# Reading an antibody interface, one change at a time

Let's begin on the target's surface. Our target is a putative pterin-4-alpha-carbinolamine dehydratase from Gammaproteobacteria, and the binder is an antibody Fv, one heavy chain (HC) and one light chain (LC).

The starting antibody covers a patch rich in positive charge. R67, R103 and R106 stand around an aromatic residue, W63, with H66 and N59 close by. At the edge lie M1, S4, E5 and Q7, near the start of the chain. So we have arginines that can pair with acids, and a tryptophan that offers a broad nonpolar face.

Every structure and every binding effect described here is a model's prediction, not a laboratory result.

Target: MSLSERQCRPCEGGTERLPVERARKLLRQLEDWRMDADGLEIKRTFRIEGFSRVLDFINRLAWLSHRQGHHPDFRVFPGGCVVRYSTHAIGGLSENDFICAARLDRLARD

Starting design: VH: QVQLVQSGAEVKKPGASVKVSCKASGYNILDDAMVWVRQAPGQGLEWMGDLLPKYNLTFYSENFKGRVTMTRDTSTSTVYMELSSLRSEDTAVYYCARDVPHKWALSHWGQGTLVTVSS VL: DIQMTQSPSSLSASVGDRVTITCQASQDVDRDLSWYQQKPGKAPKLLIYYANRLEDGVPSRFSGSGSGQDYTLTISSLQPEDFATYYCLQTVEPSMTFGQGTKLEIK

Predicted starting complex, target first:
């Protein structure tokens, strides 16, 4: 089952951050996402022509975040948006971060 | 128990507007999206738009070209759909439906509101 | 927008028959596909969500399957109360799309 077909799950107490090797395996299923040196977040910069289209992207991101119950940190600028996924409850990466990244990539293609 | 109760049937003339209400009970409307769907007589279901009440954020079908507006009143747990510049082809039953997170599906539906547009 | 095409547009079947209805999307919908039953004069009723999960209170003779662009609703043993029109819906994007519907008539 591909990442984009999966749904995020609530993090329960006792959930641990992904081992780096597993995070790297999941990262290989994504394009244009980069993991930080410590393996604690993934980031992508979306370059979007037109500020109104940047705002539309933000609205679609809000839609996805609401339905997944998992929100990124992001920074908007006139030519795009930098999106960072991590799981604050565990201080690192969970499968949810990769699921949301894959689903966001789909929304960005349109 | 989740219920969606819509306002009653309406008869309108071409060029008028209609505002259909959908009162929700049994859940907090800020938790889920509300979707509007219509069905012309003898026809299939047509998506009109989504409202995410938590963000007051809307997505509209291009088929309505700015004629549709969706709003909410959190104090009364009610969402609204207003369709302006009515035409005879807007004659339909209009439904509200609850879009539940983690199901990604329309789990509960209002009873429907018939809007008839005639001269 | 993603186009959703149902097949067949209509069919007749006998009580006890196994019935299948298909829904084809113009692009992958990533299992964010649901099935609805609608009887005349009534609102649609959710049957299946996430391609293959049965909604509470729906008889177990209903099942869903599929992935990517191709999805199927199956009724394993048709009952008289199953005559209705069936719709699929994609919800993978904010712009949702219904299939055109399949009218099931009981012989």
């Amino acid at each position: 089952m591909s990442l984009s077909e999966r749904q995020c799950r609530p993090c329960e107490g006792g959930t641990e951050r992904l081992p780096v090797e597993r995070a790297r395996k999941l990262l290989r299923q994504l394009e244009d996402w980069r993991m930080d040196a410590d393996g604690l977040e993934i980031k992508r910069t979306f370059r979007i022509e037109g500020f109104s289209r940047v705002l539309d992207f933000i609205n679609r991101l809000a839609w996805l975040s609401h339905r997944q119950g998992h929100h990124p940190d992001f920074r908007v600028f006139p030519g795009g948006c930098v999106v960072r996924y991590s799981t604050h409850a565990i201080g690192g990466l969970s499968e949810n971060d990769f699921i949301c990244a894959a689903r966001l990539d789909r929304l960005a293609r349109d | 128990q989740v219920q969606l109760v819509q306002s009653g049937a309406e008869v309108k003339k071409p060029g008028a507007s209609v505002k259909v209400s959908c009162k929700a009970s049994g859940y907090n409307i800020l938790d889920d999206a509300m979707v509007w769907v219509r069905q012309a007589p003898g026809q299939g279901l047509e998506w009109m738009g989504d409202l995410l009440p938590k963000y007051n954020l809307t997505f509209y079908s291009e088929n309505f070209k700015g004629r549709v507006t969706m709003t909410r009143d959190t104090s009364t747990s009610t969402v609204y759909m207003e369709l302006s510049s009515l035409r005879s082809e807007d004659t339909a039953v209009y439904y509200c439906a609850r879009d539940v997170p983690h199901k990604w599906a329309l789990s509960h539906w209002g009873q429907g509101t018939l809007v008839t547009v005639s001269s | 927008d993603i186009q959703m095409t149902q097949s067949p547009s209509s069919l007749s079947a006998s009580v006890g028959d196994r019935v299948t209805i298909t829904c084809q999307a113009s692009q992958d919908v990533d299992r964010d596909l649901s099935w609805y039953q609608q009887k005349p004069g009534k609102a649609p009723k959710l049957l299946i969500y996430y391609a293959n999960r049965l909604e509470d209170g729906v008889p177990s003779r209903f099942s869903g399957s599929g992935s990517g662009q191709d999805y199927t609703l199956t009724i394993s043993s048709l009952q008289p109360e199953d005559f209705a029109t069936y719709y699929c819906l994609q919800t993978v994007e904010p712009s949702m799309t219904f299939g055109q519907g399949t009218k099931l008539e009981i012989k």

Numbering runs sequentially along each chain shown, so it is not a standard antibody scheme. Binder residues carry HC or LC; the others belong to the target. Each candidate is compared with the baseline, the best design so far.

## HC W104F with LC V92L and LC P94G

Our first candidate makes three changes. In the baseline, HC W104, in the third heavy loop, lies against W63, R67, Q68 and R103. LC V92 rests on R106 and LC P94 on W63, both from the third light loop.

Binding to the target under this trio is predicted to be severely impaired. The model settles on no clear placement for the new side chains, so their contacts are unknown. Glycine has no side chain to cover W63, which may contribute, but the three changes cannot be separated.

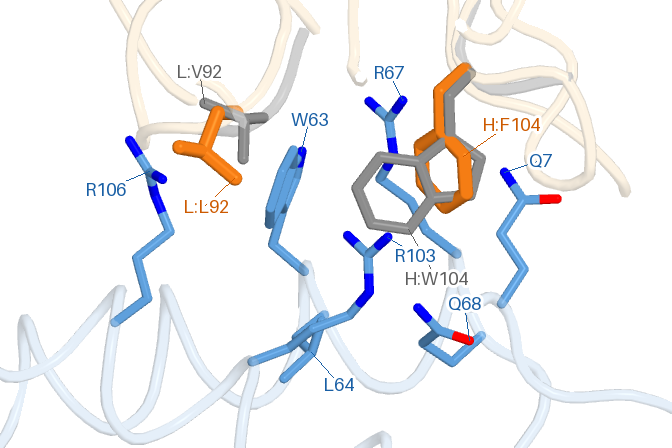
HC W104F and LC V92L, old side chains gray, new ones orange and target residues blue, including W63, R67 and R106, with the variant laid onto the earlier design's pose. These views use one predicted model apiece and draw its polar contacts as dashes; the discussion ignores those that don't recur across predictions.

## HC W104Y with LC Q27W and LC V92E

The baseline is still the starting design. This candidate changes HC W104 again, and LC V92 with it. The third change is at LC Q27, in the first light loop, which hydrogen bonds to R106.

The computed entry for this set lists its effect on binding as strongly unfavorable. Again the new contacts cannot be read with confidence. Tryptophan lacks glutamine's amide, so R106 may lose a polar partner; how much that matters within the trio is open.

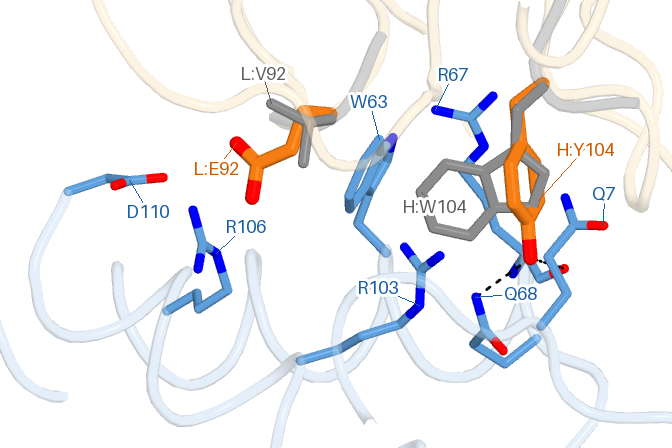
HC W104Y and LC V92E, drawn with target residues including W63, R67, R103 and R106.

## LC E93R

Now a single change. LC E93, in the third light loop, forms a salt bridge with R106, although its negative charge also sits close to that of D110. Arginine reverses the charge.

Per the model, E93R probably lowers affinity for the target, and by a large margin. The predicted placement is too uncertain to list new contacts. The likely reason is charge: a positive side chain cannot replace the salt bridge to R106, and should repel it.

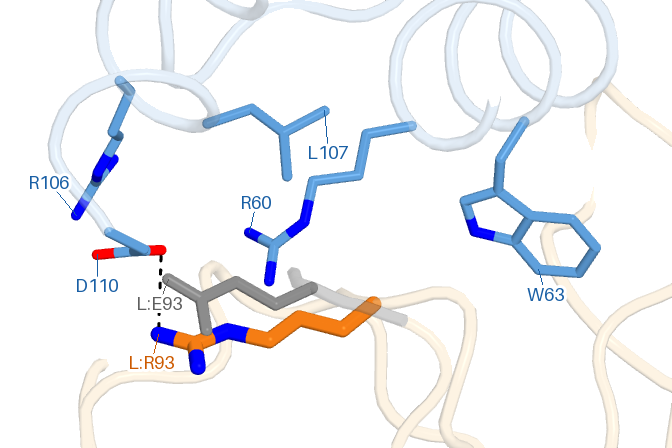
LC E93R, drawn with target residues including R106 and D110.

## HC F59L with LC P94A

Two nonpolar residues become smaller here. HC F59, in the second heavy loop, packs against N59, R60 and W63. LC P94 covers W63 from the light-chain side.

Binding to the target under F59L and P94A is predicted to be greatly impaired. No dependable arrangement emerges for either replacement. Both offer less nonpolar surface, and leucine also gives up the aromatic ring, so poorer cover of W63 is a fair inference. The pair does not tell us which change costs more.

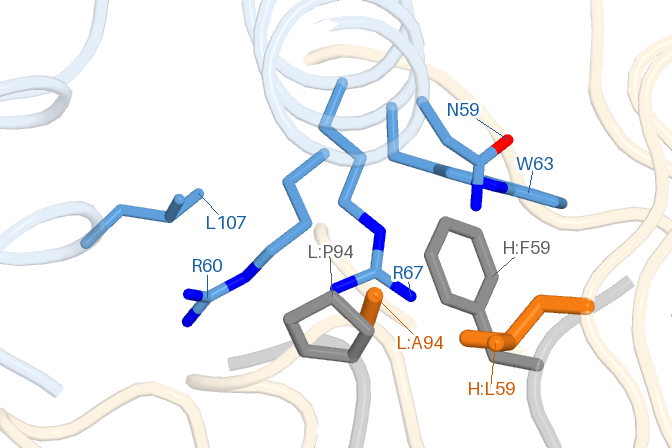
HC F59L and LC P94A, drawn with target residues including N59, R60 and W63.

## HC L52R with HC L30V and HC D50Y

This candidate stays in the heavy chain. HC L52 packs on W63 and H66. HC L30, in the first loop, makes only marginal contact with H66, and HC D50 only marginal contact with W63.

The computed entry for the three changes lists their effect on binding as strongly unfavorable. Where the new side chains go remains unclear. L52R puts a charged group where a nonpolar one lay on W63 and H66, a plausible source of trouble, though the other two changes may share in it.

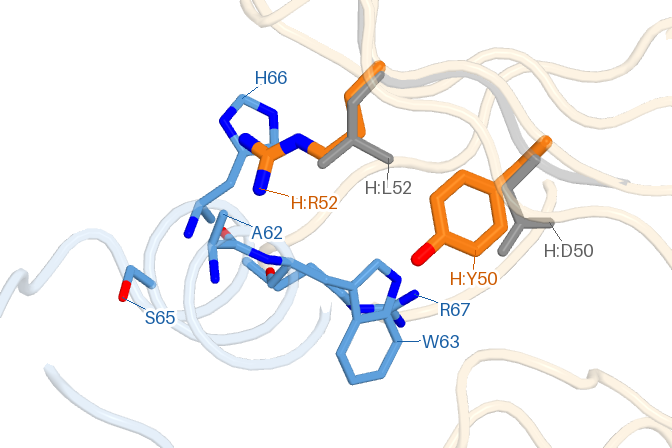
HC L52R and HC D50Y, drawn with target residues including W63, H66 and R67, with the variant laid onto the earlier design's pose.

## HC L30S with HC D31S and LC P94G

Here HC L30 changes again, next to HC D31, whose backbone hydrogen bonds to H66. LC P94, resting on W63, becomes glycine.

Per the model, this combination probably lowers affinity for the target substantially. The new contacts cannot be resolved. Serine at HC 31 still has a backbone, so that hydrogen bond need not vanish. Glycine, however, takes away the side chain that covered W63, which may be part of the loss.

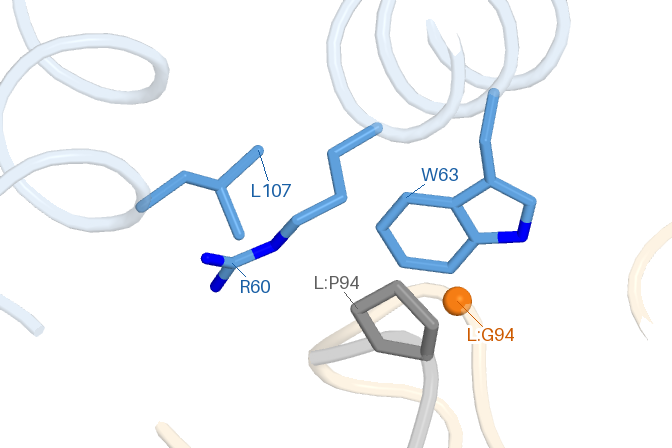
LC P94G, drawn with target residues R60, W63 and L107.

## HC W104M with HC Y55F and LC D28T

The baseline is still the starting design. HC W104 spans W63, R67, Q68 and R103. HC Y55, in the second heavy loop, packs on H66 and hydrogen bonds to H71. LC D28, in the first light loop, hydrogen bonds to R106 through its backbone.

Binding to the target under these three changes is predicted to be improved. All three carry forward into a new baseline.

HC M104 now packs on Q7 and R67, a smaller set of neighbors. HC F55 keeps H66 but loses the bond to H71. LC T28 keeps its backbone bond and adds a side-chain hydrogen bond to R106. That extra bond may help, but the gain belongs to the set.

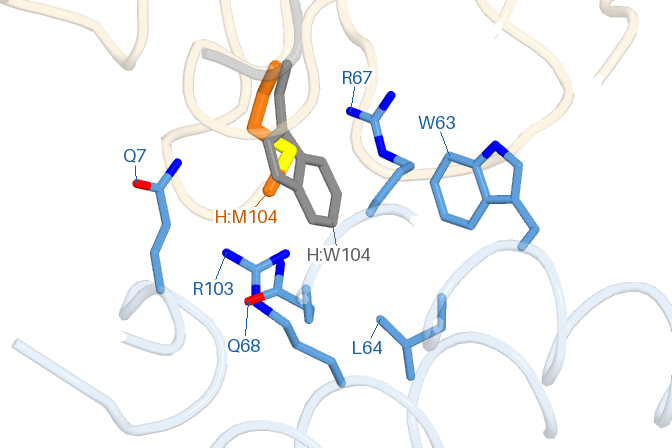
HC W104M, drawn with target residues including Q7, W63, R67 and R103.

## HC P101R

Against this new baseline we try one change. HC P101, in the third heavy loop, packs on R67.

The computed entry for P101R lists its effect on binding as favorable, and R101 joins the baseline.

Its side chain hydrogen bonds to the backbone of H66 and packs on both H66 and R67. HC K54 also gains packing on H66. Arginine is longer and more polar than proline, so the likely benefit is the added reach and hydrogen bonding around H66.

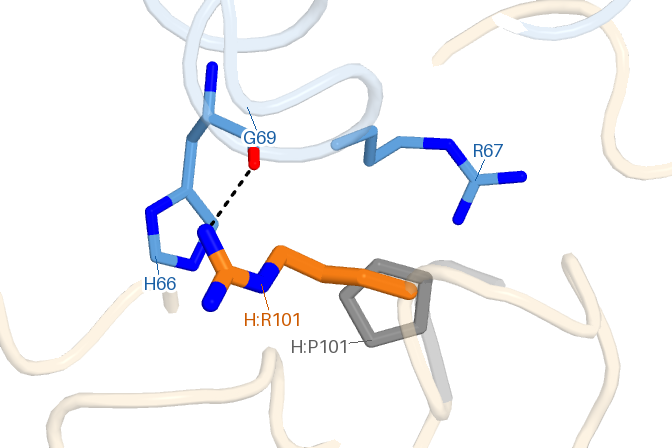
HC P101R, drawn with target residues H66, R67 and G69.

## LC D30N with LC P94T

We turn to the light chain. LC D30, in the first loop, has a mixed role: it hydrogen bonds to S4, packs on S4 and E5, and forms a salt bridge with R106, yet its charge sits close to E5's. LC P94 packs on W63.

Per the model, the pair probably lowers affinity for the target.

LC N30 hydrogen bonds to the backbone of S4 and still packs on S4 and E5. LC T94 still packs on W63. Asparagine is neutral, so it loses the attraction to R106 along with the repulsion from E5. Which change drives the result is unresolved here.

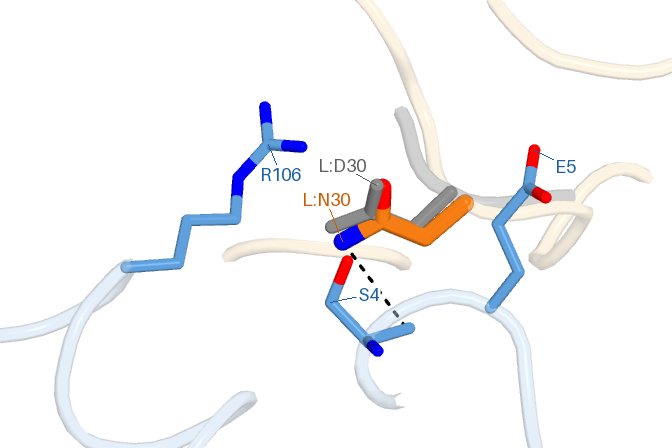
LC D30N, drawn with target residues S4, E5 and R106.

## HC R101S with LC T28D

Both positions have already changed once. HC R101 bonds to the backbone of H66 and packs on H66 and R67. LC T28 reaches R106 through both backbone and side chain. This candidate puts serine at the first and restores the original aspartate at the second.

Binding to the target under R101S and T28D is predicted to be impaired.

HC S101 touches only R67, and LC D28 keeps only its backbone bond. Hydrogen bonds from LC Q27 to R106 and LC D30 to S4 also disappear. Serine is much shorter than arginine, which plausibly explains the lost contact with H66, though the two changes share the outcome.

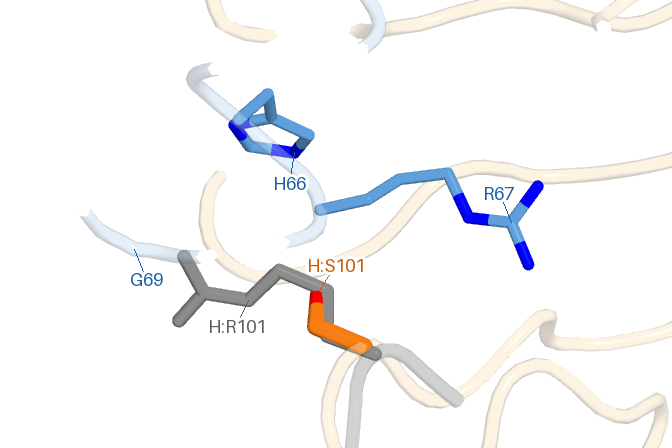
HC R101S, drawn with target residues H66, R67 and G69.

## LC P94T

Now threonine at LC 94 comes alone. The baseline proline packs on W63.

The computed entry for P94T lists its effect on binding as strongly unfavorable.

Yet LC T94 still packs on W63. What goes missing is elsewhere: the hydrogen bonds from LC Q27 to R106 and LC D30 to S4. The contacts therefore explain the size of the loss only in part.

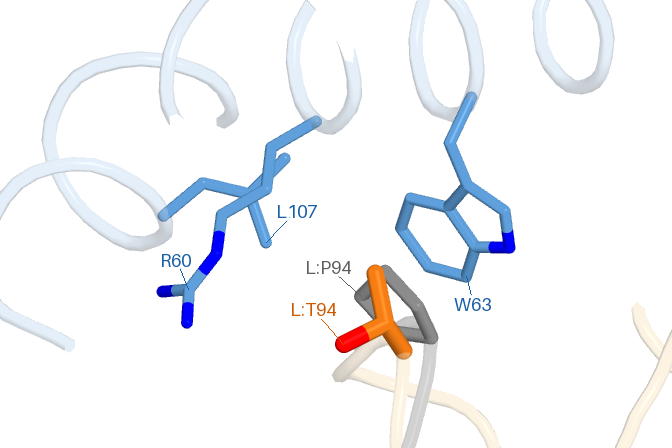
LC P94T, drawn with target residues R60, W63 and L107.

## HC F59Y with LC R31Y

HC F59 packs on N59 and W63 in the current baseline. LC R31, in the first light loop, lies against M1 and E5. Both become tyrosine.

Per the model, this pair probably lowers affinity for the target by a large margin.

HC Y59 keeps both neighbors and gains a hydrogen bond to the backbone of N59; LC Y31 still packs on M1 and E5. But HC R101 loses its bond to H66, LC Q27 its bond to R106, and LC D30 its bond to S4. LC Y31 also lacks arginine's positive charge beside the acidic E5, a possible cost that this pairing cannot isolate.

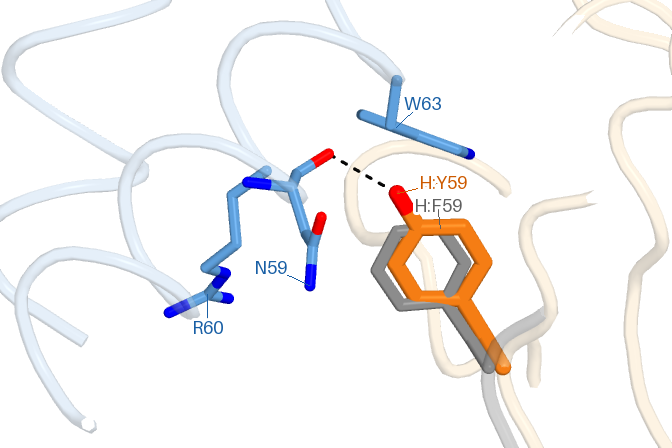
HC F59Y, drawn with target residues N59, R60 and W63.

## HC F59M

The same heavy-chain position now changes alone, from phenylalanine on N59 and W63 to methionine.

Binding to the target under F59M is predicted to be severely impaired.

HC M59 keeps N59 but loses W63. HC M104 gains packing on Q68, while HC K54 loses its packing on H66, and the hydrogen bonds from HC R101 to H66 and LC Q27 to R106 go too. Methionine is nonpolar but not aromatic, so losing the ring against W63 is a likely cause.

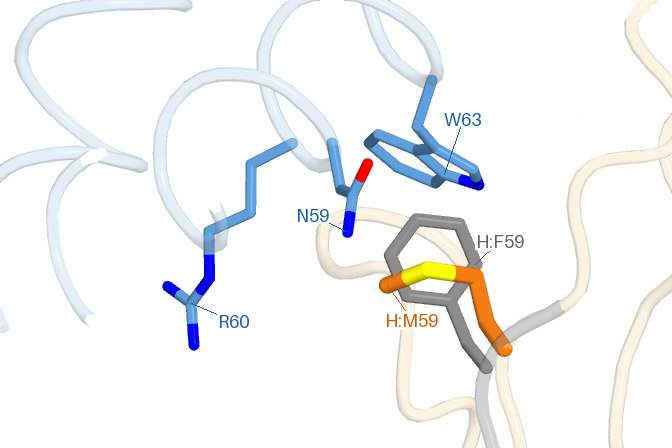
HC F59M, drawn with target residues N59, R60 and W63.

## LC D30N with HC D50T

Asparagine returns at LC 30, this time with a different partner. LC D30 still combines its bond to S4 and salt bridge to R106 with an unfavorable closeness to E5. HC D50 only grazes W63.

The computed entry for D30N and D50T lists their effect on binding as favorable. Both enter the baseline.

LC N30 packs on S4 and E5, without the salt bridge. HC T50 makes no steady contact, and LC T28 loses its side-chain bond to R106. In exchange, the backbones of HC H102 and HC M104 hydrogen bond to Q7 and R67. Relief of the repulsion at E5 may help, but the gain is shared.

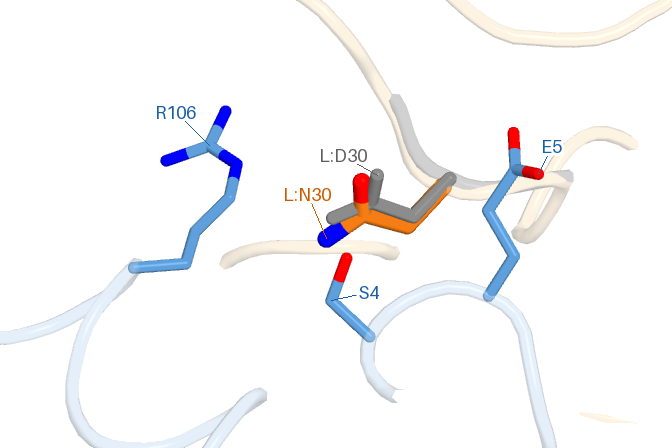
LC D30N, drawn with target residues S4, E5 and R106.

## HC M104F with LC P94G

HC M104 now packs on Q7 and R67 and bonds to R67 through its backbone. LC P94 still covers W63. Phenylalanine and glycine replace them.

Per the model, the pair probably lowers affinity for the target substantially.

HC F104 packs on R67 and Q68, giving up Q7 and the backbone bond. LC G94 only skims R60 and W63, while HC T50 gains packing on W63. Glycine's missing side chain likely weakens cover of W63, but the pair leaves the blame undivided.

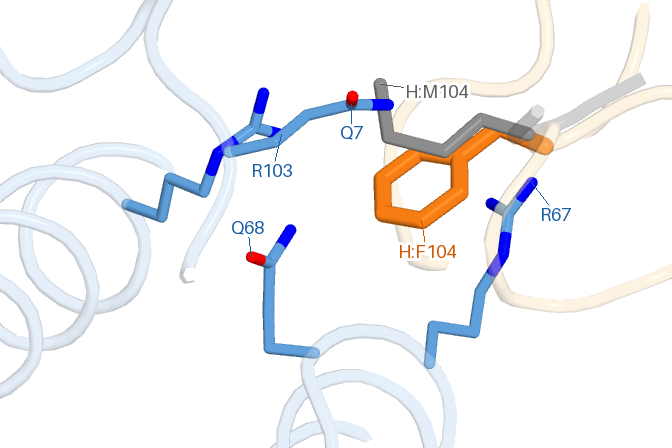
HC M104F, drawn with target residues Q7, R67, Q68 and R103.

## HC L57I

HC L57, in the second heavy loop, packs on N59. Isoleucine is a nonpolar residue of the same size.

Binding to the target under L57I is predicted to be preserved, with no clear gain, so the baseline keeps leucine.

HC I57 packs on N59 just as leucine does. Similar size and polarity probably account for the similar result.

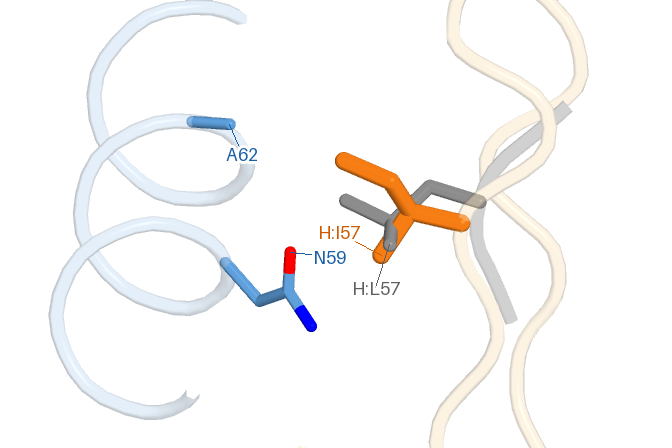
HC L57I, drawn with target residues N59 and A62.

## The design we end with

The overall best is the baseline set by LC D30N with HC D50T. Relative to the start, it carries HC D50T, Y55F, P101R and W104M, and LC D28T and D30N. Its predicted binding is far better than the starting design's, and its modelled interface is confident.

Final design: VH: QVQLVQSGAEVKKPGASVKVSCKASGYNILDDAMVWVRQAPGQGLEWMGTLLPKFNLTFYSENFKGRVTMTRDTSTSTVYMELSSLRSEDTAVYYCARDVRHKMALSHWGQGTLVTVSS VL: DIQMTQSPSSLSASVGDRVTITCQASQTVNRDLSWYQQKPGKAPKLLIYYANRLEDGVPSRFSGSGSGQDYTLTISSLQPEDFATYYCLQTVEPSMTFGQGTKLEIK

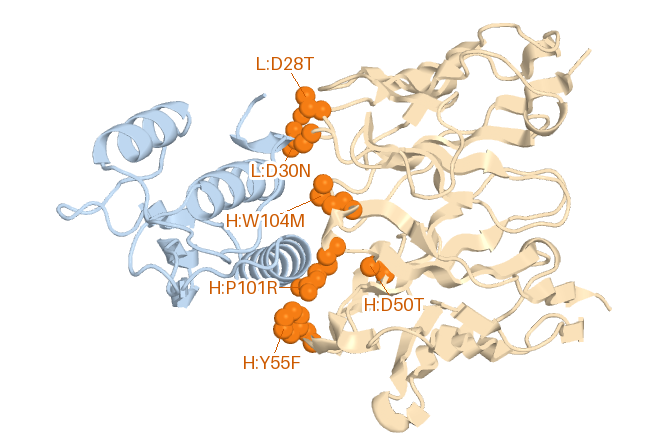
The whole final complex, with the target pale blue, the binder pale orange and the side chains that differ from the start shown as orange spheres.

## What this target wants from a binder

The predictions favor nonpolar cover over W63. HC 59 wants phenylalanine: methionine alone brings a large predicted loss, and leucine and tyrosine fare badly in combinations. LC 94 wants proline. Threonine alone is costly even though it still touches W63, so contact is not the whole story; glycine and alanine appear only in losing combinations. Leucine at HC 52 also covers W63, and arginine there is best avoided, though that evidence is bundled.

The arginines favor acids opposite them. LC E93 pairs with R106, and reversing its charge alone is strongly unfavorable. HC D99 pairs with R67 and LC D32 with R103; neither is tested, but their charges suit the site.

Around H66, a long polar side chain helps: HC R101 is favorable on its own. At N59, HC 57 accepts either leucine or isoleucine.

Some lessons stay tentative. Methionine at HC 104 and threonine at LC 28 arrive in a winning set, so their separate worth is unknown. Asparagine at LC 30 sits in one losing pair and one winning pair, so its value is unsettled; near E5, a neutral residue is at least compatible with strong predicted binding.